Substitutions in a minibinder directed at the toxin RelE

The target is the addiction module toxin RelE from an unclassified member of the Acidobacteriota, and the sequence used may be a single domain of the protein. The site addressed by the binder combines the N-terminal segment of RelE and the start of the following helix with strands and a loop nearer the C-terminus.

Target sequence: MIIITEERLIEYTKQHPDAASSLLRWGALVRAAKWRNVADTRRTFSHADPVGQCTIFNIKGNDYRLITGIDYGLQTVSLKHFLTHSEYNRGGWKKNC

Starting minibinder, 83 residues: QSLKKRKSKKFKKIFNRVVRKVEKKYGGKSGSKSSKEELLKDIIKIAKKELKELSDESDEDDDEDDAQDFLVKIIREVARKFQ

Predicted complex (target, then binder):
Amino acid sequence: MIIITEERLIEYTKQHPDAASSLLRWGALVRAAKWRNVADTRRTFSHADPVGQCTIFNIKGNDYRLITGIDYGLQTVSLKHFLTHSEYNRGGWKKNC
Amino acid sequence: QSLKKRKSKKFKKIFNRVVRKVEKKYGGKSGSKSSKEELLKDIIKIAKKELKELSDESDEDDDEDDAQDFLVKIIREVARKFQ
Repeated sequence: MIIITEERLIEYTKQHPDAASSLLRWGALVRAAKWRNVADTRRTFSHADPVGQCTIFNIKGNDYRLITGIDYGLQTVSLKHFLTHSEYNRGGWKKNC
Repeated sequence: QSLKKRKSKKFKKIFNRVVRKVEKKYGGKSGSKSSKEELLKDIIKIAKKELKELSDESDEDDDEDDAQDFLVKIIREVARKFQ
């Protein structure tokens, strides 16, 4: 997969240094993957959660949620939000999904 | 209606600029099959540059999420043209 928004990935590691290794590992696995559908995505990340046009990943266990857009046809991933668990539960991110 | 029409004109302007630059780089000869990923990476790079330049010229206050959605749409439509 190609991550369209690599600069956001780096920005998120700076904003949350405790999540940096988990975020970079996520990025490496995504760049190595060729997902055809959500089932393939869940083989790489078992807790991946499709919500509308977004796919949500757990980062650093249960501490963070990474909100993404995946185009399986183009093999692209975009980063929309990186949220703490509490920010995620407020639901504001759904308007962009 | 004027806001929606402005966004449509902005899209066409950026789309056409990106297509022209991609055609200039790749339009003479078809690449190998391995060039498909390189083409998409170049589309992404060019689209980001063109959108940043247009954003610097405009005083419209777009949400960061709206700007990313706009970028993703441009990349998708340009990639389809070269498929």

The starting design meets the site with its second and third helices. On helix 2, E37, L40 and K41 gather around target I2, I44 rests on target I4, and K48 reaches both the backbone of target I4 and the carboxylate of target E7. On helix 3, E64, D65 and Q68 engage target R8, D69 pairs with target K80, I75 lies against target I4, and R76 contacts target D71 and L74. Throughout, residues belong to the binder unless marked as the target's.

Each step makes one or more substitutions in the template, which is the best design up to that point, and is compared with it. All structures and effects are computed, the effects being read from a structure prediction model's scoring of the interface, and none has been confirmed by experiment.

Step 1. L40A/K48N has a strongly negative predicted effect, and the starting design remains the template. L40 had covered target I2, while K48 had lain against target I4, hydrogen bonded to its backbone and formed a salt bridge with target E7. The variant cannot be placed on the target with confidence. The shorter side chains probably give up both a hydrophobic contact and a polar anchor, although their separate costs are unknown.

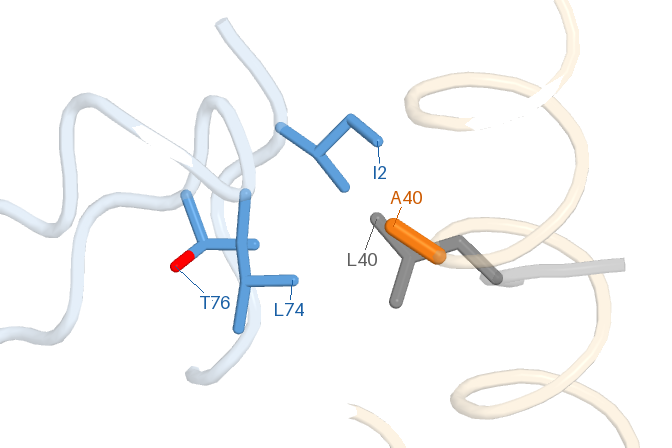
The L40A substitution near target I2, L74 and T76, with the old side chain in gray, the new one in orange and target residues in blue. Only one of the repeated predictions is pictured each time, with dashes for its possible hydrogen bonds; the discussion ignores those that don't recur across predictions.

Step 2. Q68E/R80Y outperforms the template in silico and replaces it. E68 keeps the glutamine's hydrogen bond to the backbone of target L79, adds one to target T5, and exchanges a hydrogen bond with target R8 for a salt bridge. Y80 settles against target L74, whereas R80 had no stable partner, and D65 gains contact with target H81. Either the charge pairing or the aromatic cover on the leucine could account for the gain.

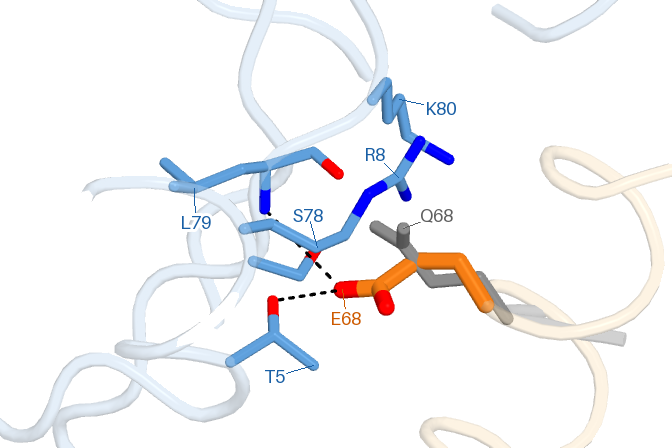
Q68E among target T5, R8, S78, L79 and K80.

Step 3. L40V is predicted to improve binding and is carried forward. The leucine had touched target I2 and T76, and the valine keeps only the former. Elsewhere, K36 gains a hydrogen bond to the backbone of target G73 and L71 meets target I4, while E68 loses its packing against target T5 and its salt bridge with target R8. A smaller side chain that is still hydrophobic may let the helices seat more comfortably.

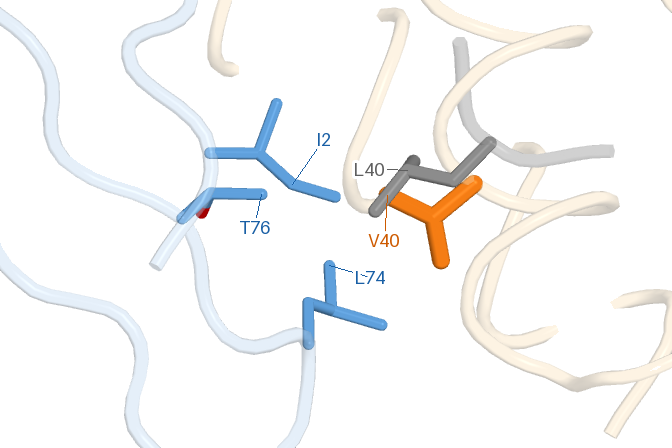
L40V beside target I2, L74 and T76.

Step 4. E68H scores about level with the template, which is retained. The glutamate's hydrogen bond to target T5 gives way to histidine hydrogen bonds with target R8 and the backbone of target L79. On target I4, V72 takes over from L71 and I75, and D69 loses its salt bridge with target K80. A negative charge at position 68 thus seems dispensable when another polar side chain can bond with the same region.

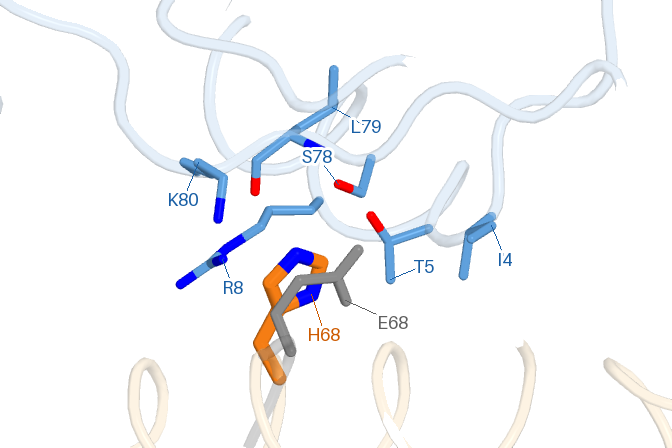
E68H with target I4, T5, R8, S78, L79 and K80.

Step 5. I44R/K48V/E64N scores far below the template and is discarded. R44 hydrogen bonds to the backbone of target I4 in place of the isoleucine's nonpolar contact. V48 keeps none of the lysine's interactions with target I4, T5 and E7, N64 loses a marginal contact with target R8, and the binder shifts on the site. As in step 1, a large loss accompanies removal of K48, which suggests an anchoring role, but neither step isolates it.

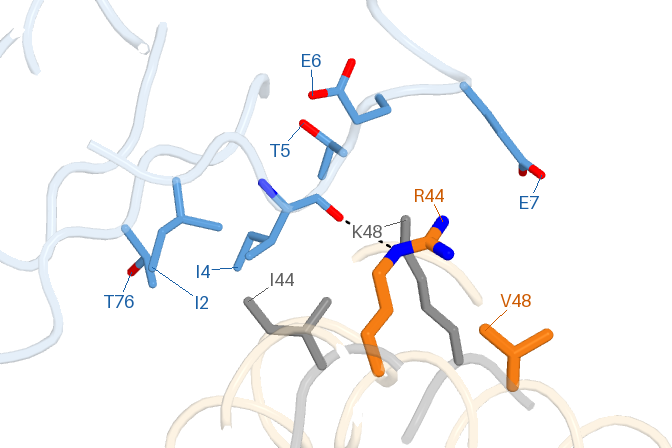
I44R and K48V facing target I2, I4, T5, E6, E7 and T76.

Step 6. I44F/R76F is far inferior by the score, so the template stands. I44 had rested on target I4, and R76 had paired with target D71 while leaning on target L74. No reliable binding mode emerges for the variant, so its contacts cannot be described. Crowding by a ring at position 44 and loss of the charge at position 76 are both plausible causes.

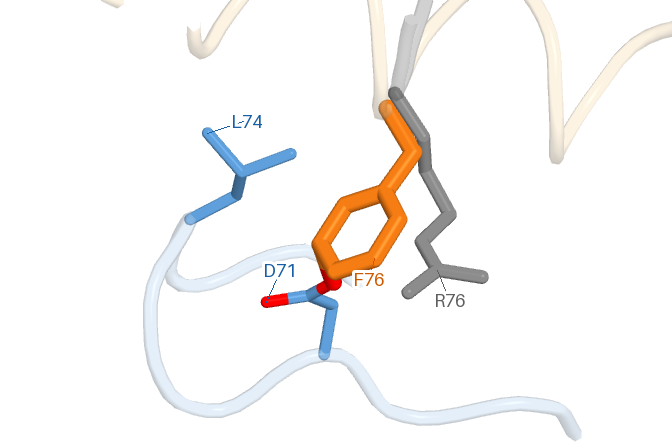
R76F next to target D71 and L74.

Step 7. R76L underperforms in silico and is not kept. The arginine's salt bridge with target D71 disappears, and the leucine only grazes target I4, D71, L74 and T76. Further along the helix, D69 switches from target K80 to target R8, and E68 comes near the like charge of target E7. The result suggests that hydrophobic character cannot replace the arginine's length and positive charge.

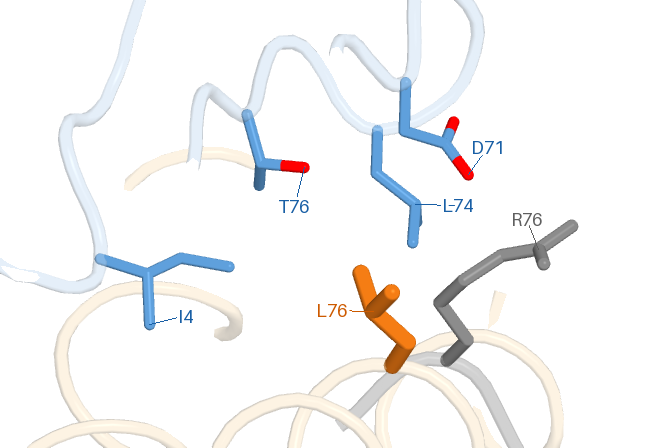
R76L with target I4, D71, L74 and T76.

Step 8. For V40M/E64W/D65H, the predicted effect is negative and the template is unchanged. M40 extends beyond target I2 to target L74 and T76, and W64 lies against target R8, which the glutamate had only brushed. H65 still touches target H81 but lacks the aspartate's hydrogen bond to it and the salt bridge with target R8. K36 and E68 also lose hydrogen bonds. The added bulk apparently fails to make up for the polar losses, though no single substitution can be blamed.

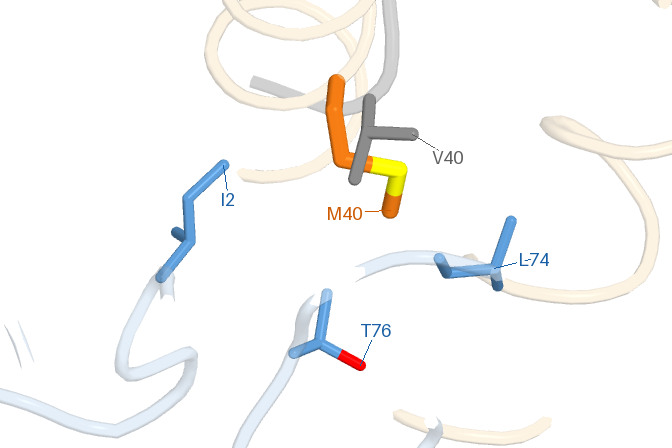
V40M near target I2, L74 and T76.

Step 9. K36M/E64Q/A79Y leaves the score essentially unchanged and is not adopted. M36 trades the lysine's hydrogen bond to the backbone of target G73 for contact with target Q75, and Q64 bonds to target R8 through its own backbone. Y79 touches target L74 as the alanine did, while R76 loses its contact with that leucine. These exchanges may each be minor, or they may offset one another.

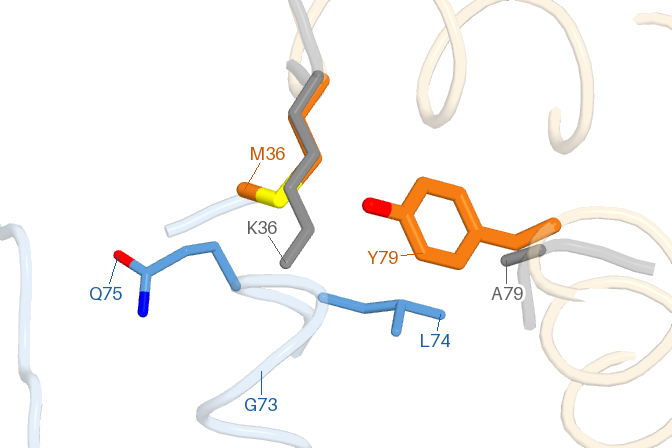
K36M and A79Y around target G73, L74 and Q75.

Step 10. A79F performs on a par with the template, which stays in place. Like the tyrosine in step 9, the phenylalanine maintains contact with target L74 while R76 gives it up. An aromatic ring here appears to take over leucine surface that the binder already covers, with no net benefit.

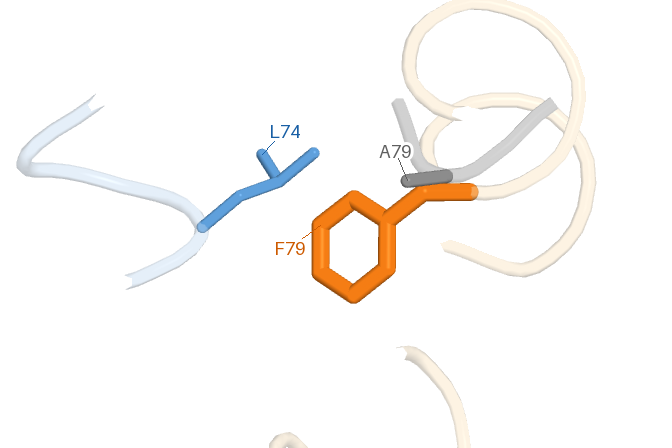
A79F beside target L74.

Step 11. E68D/I75T/Y80R is predicted to impair binding and is dropped. The shorter D68 forms a salt bridge with target R8 but no longer hydrogen bonds to target T5. T75 only skims target I4, where the isoleucine had been packed, and R80 retains neither of the tyrosine's contacts with target D71 and L74. D69 also separates from target K80. Poorer hydrophobic cover is one possible cause, but the substitutions are not tested individually.

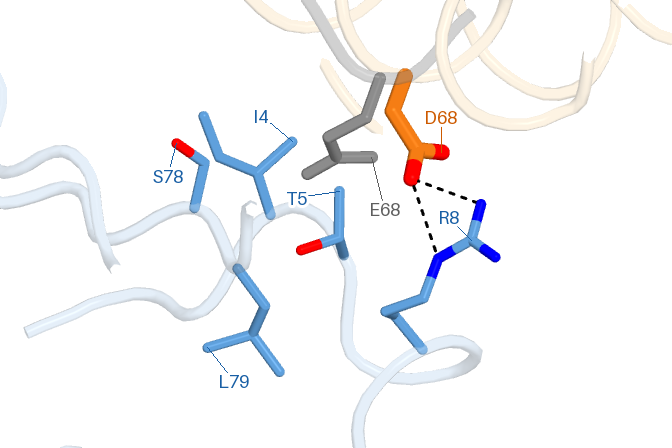
E68D among target I4, T5, R8, S78 and L79.

Step 12. K36Y underperforms by a wide margin in silico, and the lysine is kept. The tyrosine lies against target L74 and hydrogen bonds to its backbone, replacing the lysine's bond to the backbone of target G73. Meanwhile, K41 leaves target I2, L71 leaves target I4, and E68 loses its hydrogen bond to target T5. Accommodating the ring at this loop may disturb the fit elsewhere, even though its local contacts look favorable.

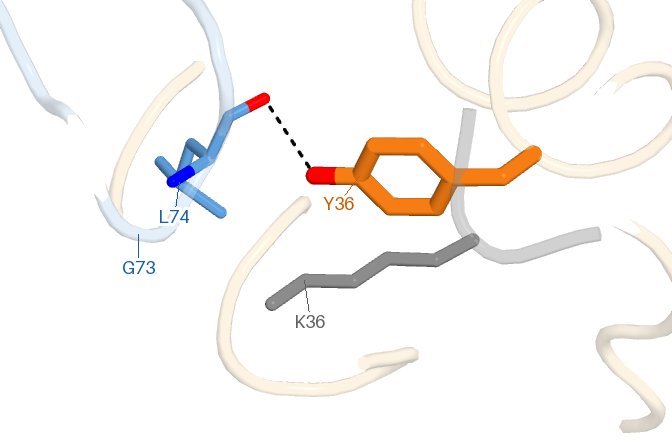
K36Y next to target G73 and L74.

Step 13. With K36L/R76N, the design scores far below the template and is set aside. L36 finds no lasting partner, so the hydrogen bond to target G73 is lost. N76 stays against target L74 but, being neutral, cannot form the salt bridge with target D71. This agrees with step 7 on the likely value of that charge pair, although the substitution at position 36 may contribute as well.

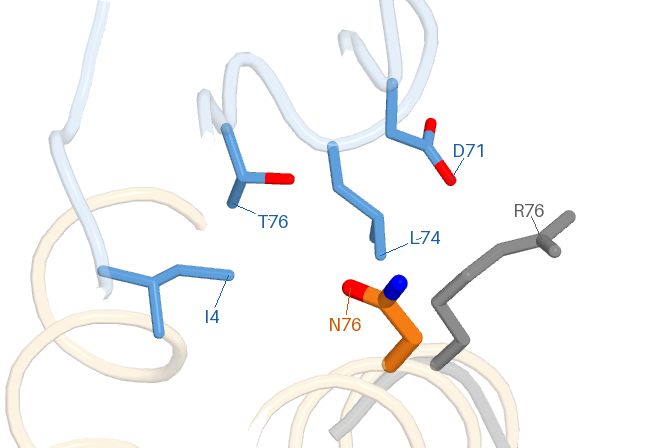
R76N with target I4, D71, L74 and T76.

Step 14. The predicted effect of Y80F is neutral, and the template keeps its tyrosine. Y80 hydrogen bonds to target D71 and touches target L74, whereas F80 makes no persistent contact. The tyrosine's interactions therefore seem to add little, which cautions against crediting them with the gain in step 2.

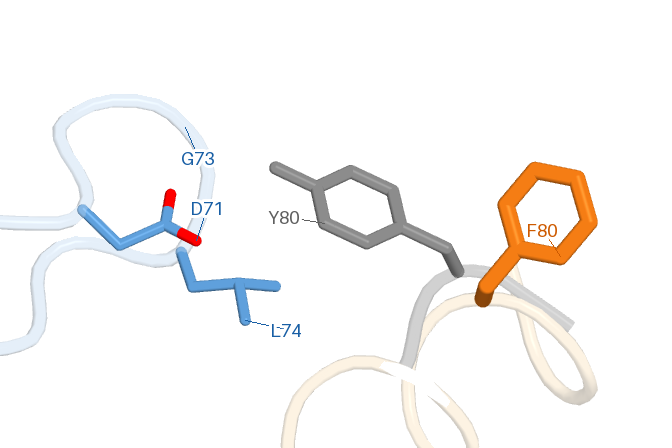
Y80F near target D71, G73 and L74.

Step 15. A79L is markedly inferior by the score and is not carried forward. Both side chains touch target L74, but in the variant K36 loses its hydrogen bond to target G73 and E68 loses its bond to target T5. Size alone is no explanation, since larger aromatic residues are tolerated in steps 9 and 10. The branched leucine may fit less easily than a flat ring, though the contacts do not establish this.

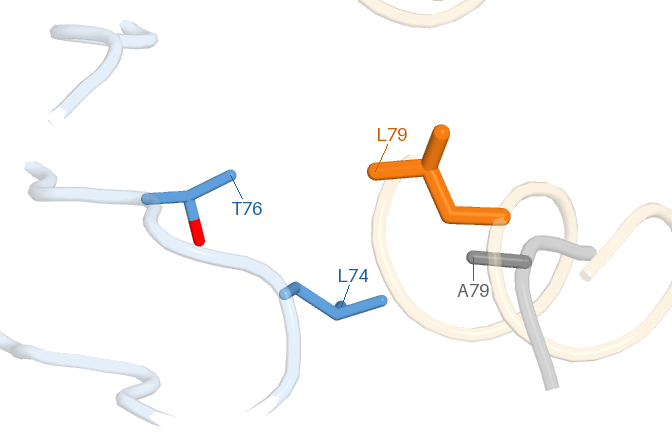
A79L beside target L74 and T76.

Step 16. V72I/Q83N is predicted to impair binding severely, leaving the template as it is. V72 had sat just at the edge of target I4 and S78, and I72 now presses on the serine. Position 83 remains only marginally in touch with target L74. Both L71 and I75 lose target I4, and E68 loses its hydrogen bond to target T5. The extra methylene at position 72 may prop helix 3 away from the surface, but that substitution is not isolated.

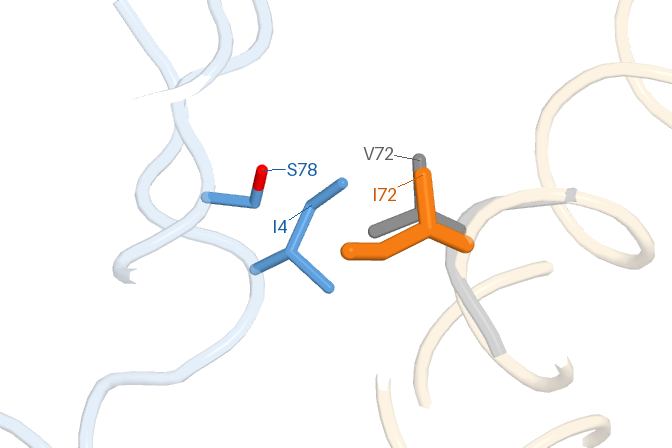
V72I facing target I4 and S78.

Step 17. E37R/D62M/E77S scores above the template and becomes the new one. R37 lies against target I2, which the glutamate had hardly reached, plausibly by using its long aliphatic stem. Positions 62 and 77 have no consistent target contact before or after. Each substitution also removes a negative charge, so the gain could reflect broader electrostatic or conformational effects and cannot be assigned to R37 alone.

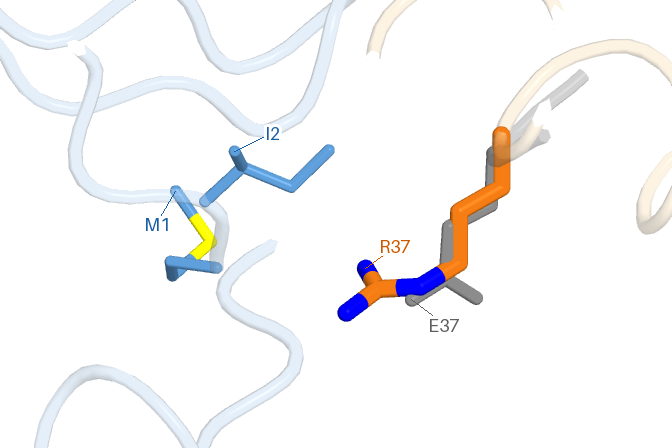
E37R next to target M1 and I2.

Step 18. R76L, now made in the updated template, has a negative predicted effect and is rejected. The leucine packs against target I4 but forfeits the arginine's salt bridge with target D71 and its contact with target L74. E68 again approaches the like charge of target E7, and D65 loses its hydrogen bond to target H81. Even a packed leucine appears to be worth less here than the arginine.

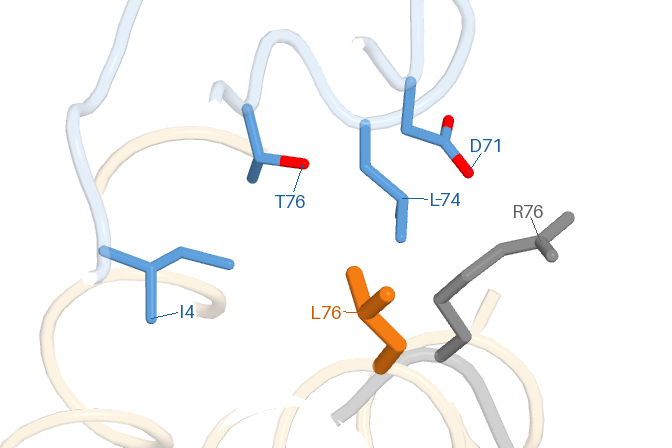
R76L among target I4, D71, L74 and T76.

Step 19. D42S/R76L scores below the template and is not retained. Neither aspartate nor serine at position 42 has a stable partner on the target. L76 behaves as in step 18, exchanging target D71 and L74 for target I4, and D65 loses both its hydrogen bond and its packing with target H81. Because R76L alone gives a similar outcome, it is the likely cause, and D42S does not rescue it.

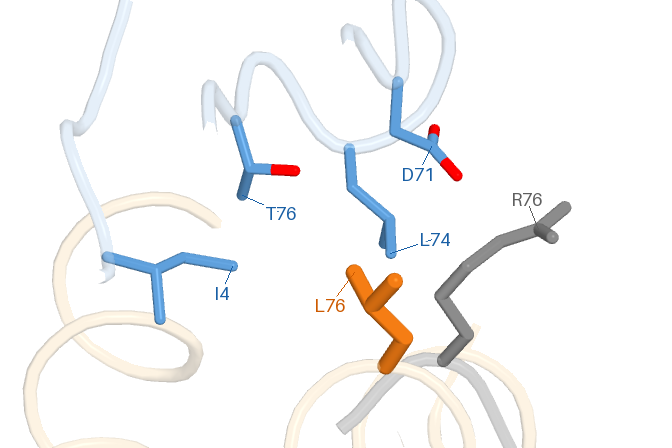
R76L shown with target I4, D71, L74 and T76.

The best design overall is the template produced in step 17. It carries E37R/L40V/D62M/Q68E/E77S/R80Y, accumulated in steps 2, 3 and 17. It scores far above the starting design, and its interface is predicted with confidence.

Final sequence: QSLKKRKSKKFKKIFNRVVRKVEKKYGGKSGSKSSKRELVKDIIKIAKKELKELSDESDEDMDEDDAEDFLVKIIRSVAYKFQ

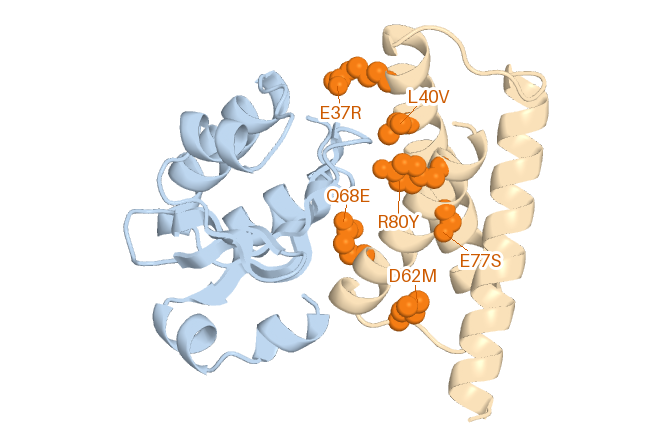
The whole final complex, with the target in pale blue, the binder in pale orange and the side chains that differ from the start as orange spheres.

The predictions favor a binder that covers target I2, I4 and L74 with closely fitting side chains and surrounds them with complementary charges. At target I2, the compact V40 is preferred to leucine, with the long side chains of R37 and K41 alongside. Target I4 is covered by the aliphatic I44, L71 and I75, with the small V72 nearby. Alanine suffices at position 79 against target L74, where aromatic rings are tolerated without benefit.

Among the polar positions, the best supported preference is for arginine at 76, opposite target D71. Lysine at 48, opposite target E7, also appears important, although that evidence comes only from combined substitutions. The acidic D65 and D69 match target R8 and K80, and position 68 suits a hydrogen-bonding residue such as glutamate or histidine. Lysine at 36 reaches the backbone of target G73, with methionine tolerated in one combination, and position 80 accepts tyrosine or phenylalanine.

The predictions disfavor leucine at 76 or 79 and tyrosine at 36. They also disfavor combinations that remove K48, place a bulky or charged residue at 44, enlarge V72, make position 75 polar or take the acid from position 65. A new local contact is not enough to favor a substitution, particularly when it comes with the loss of packing on target I4 or of the surrounding polar contacts.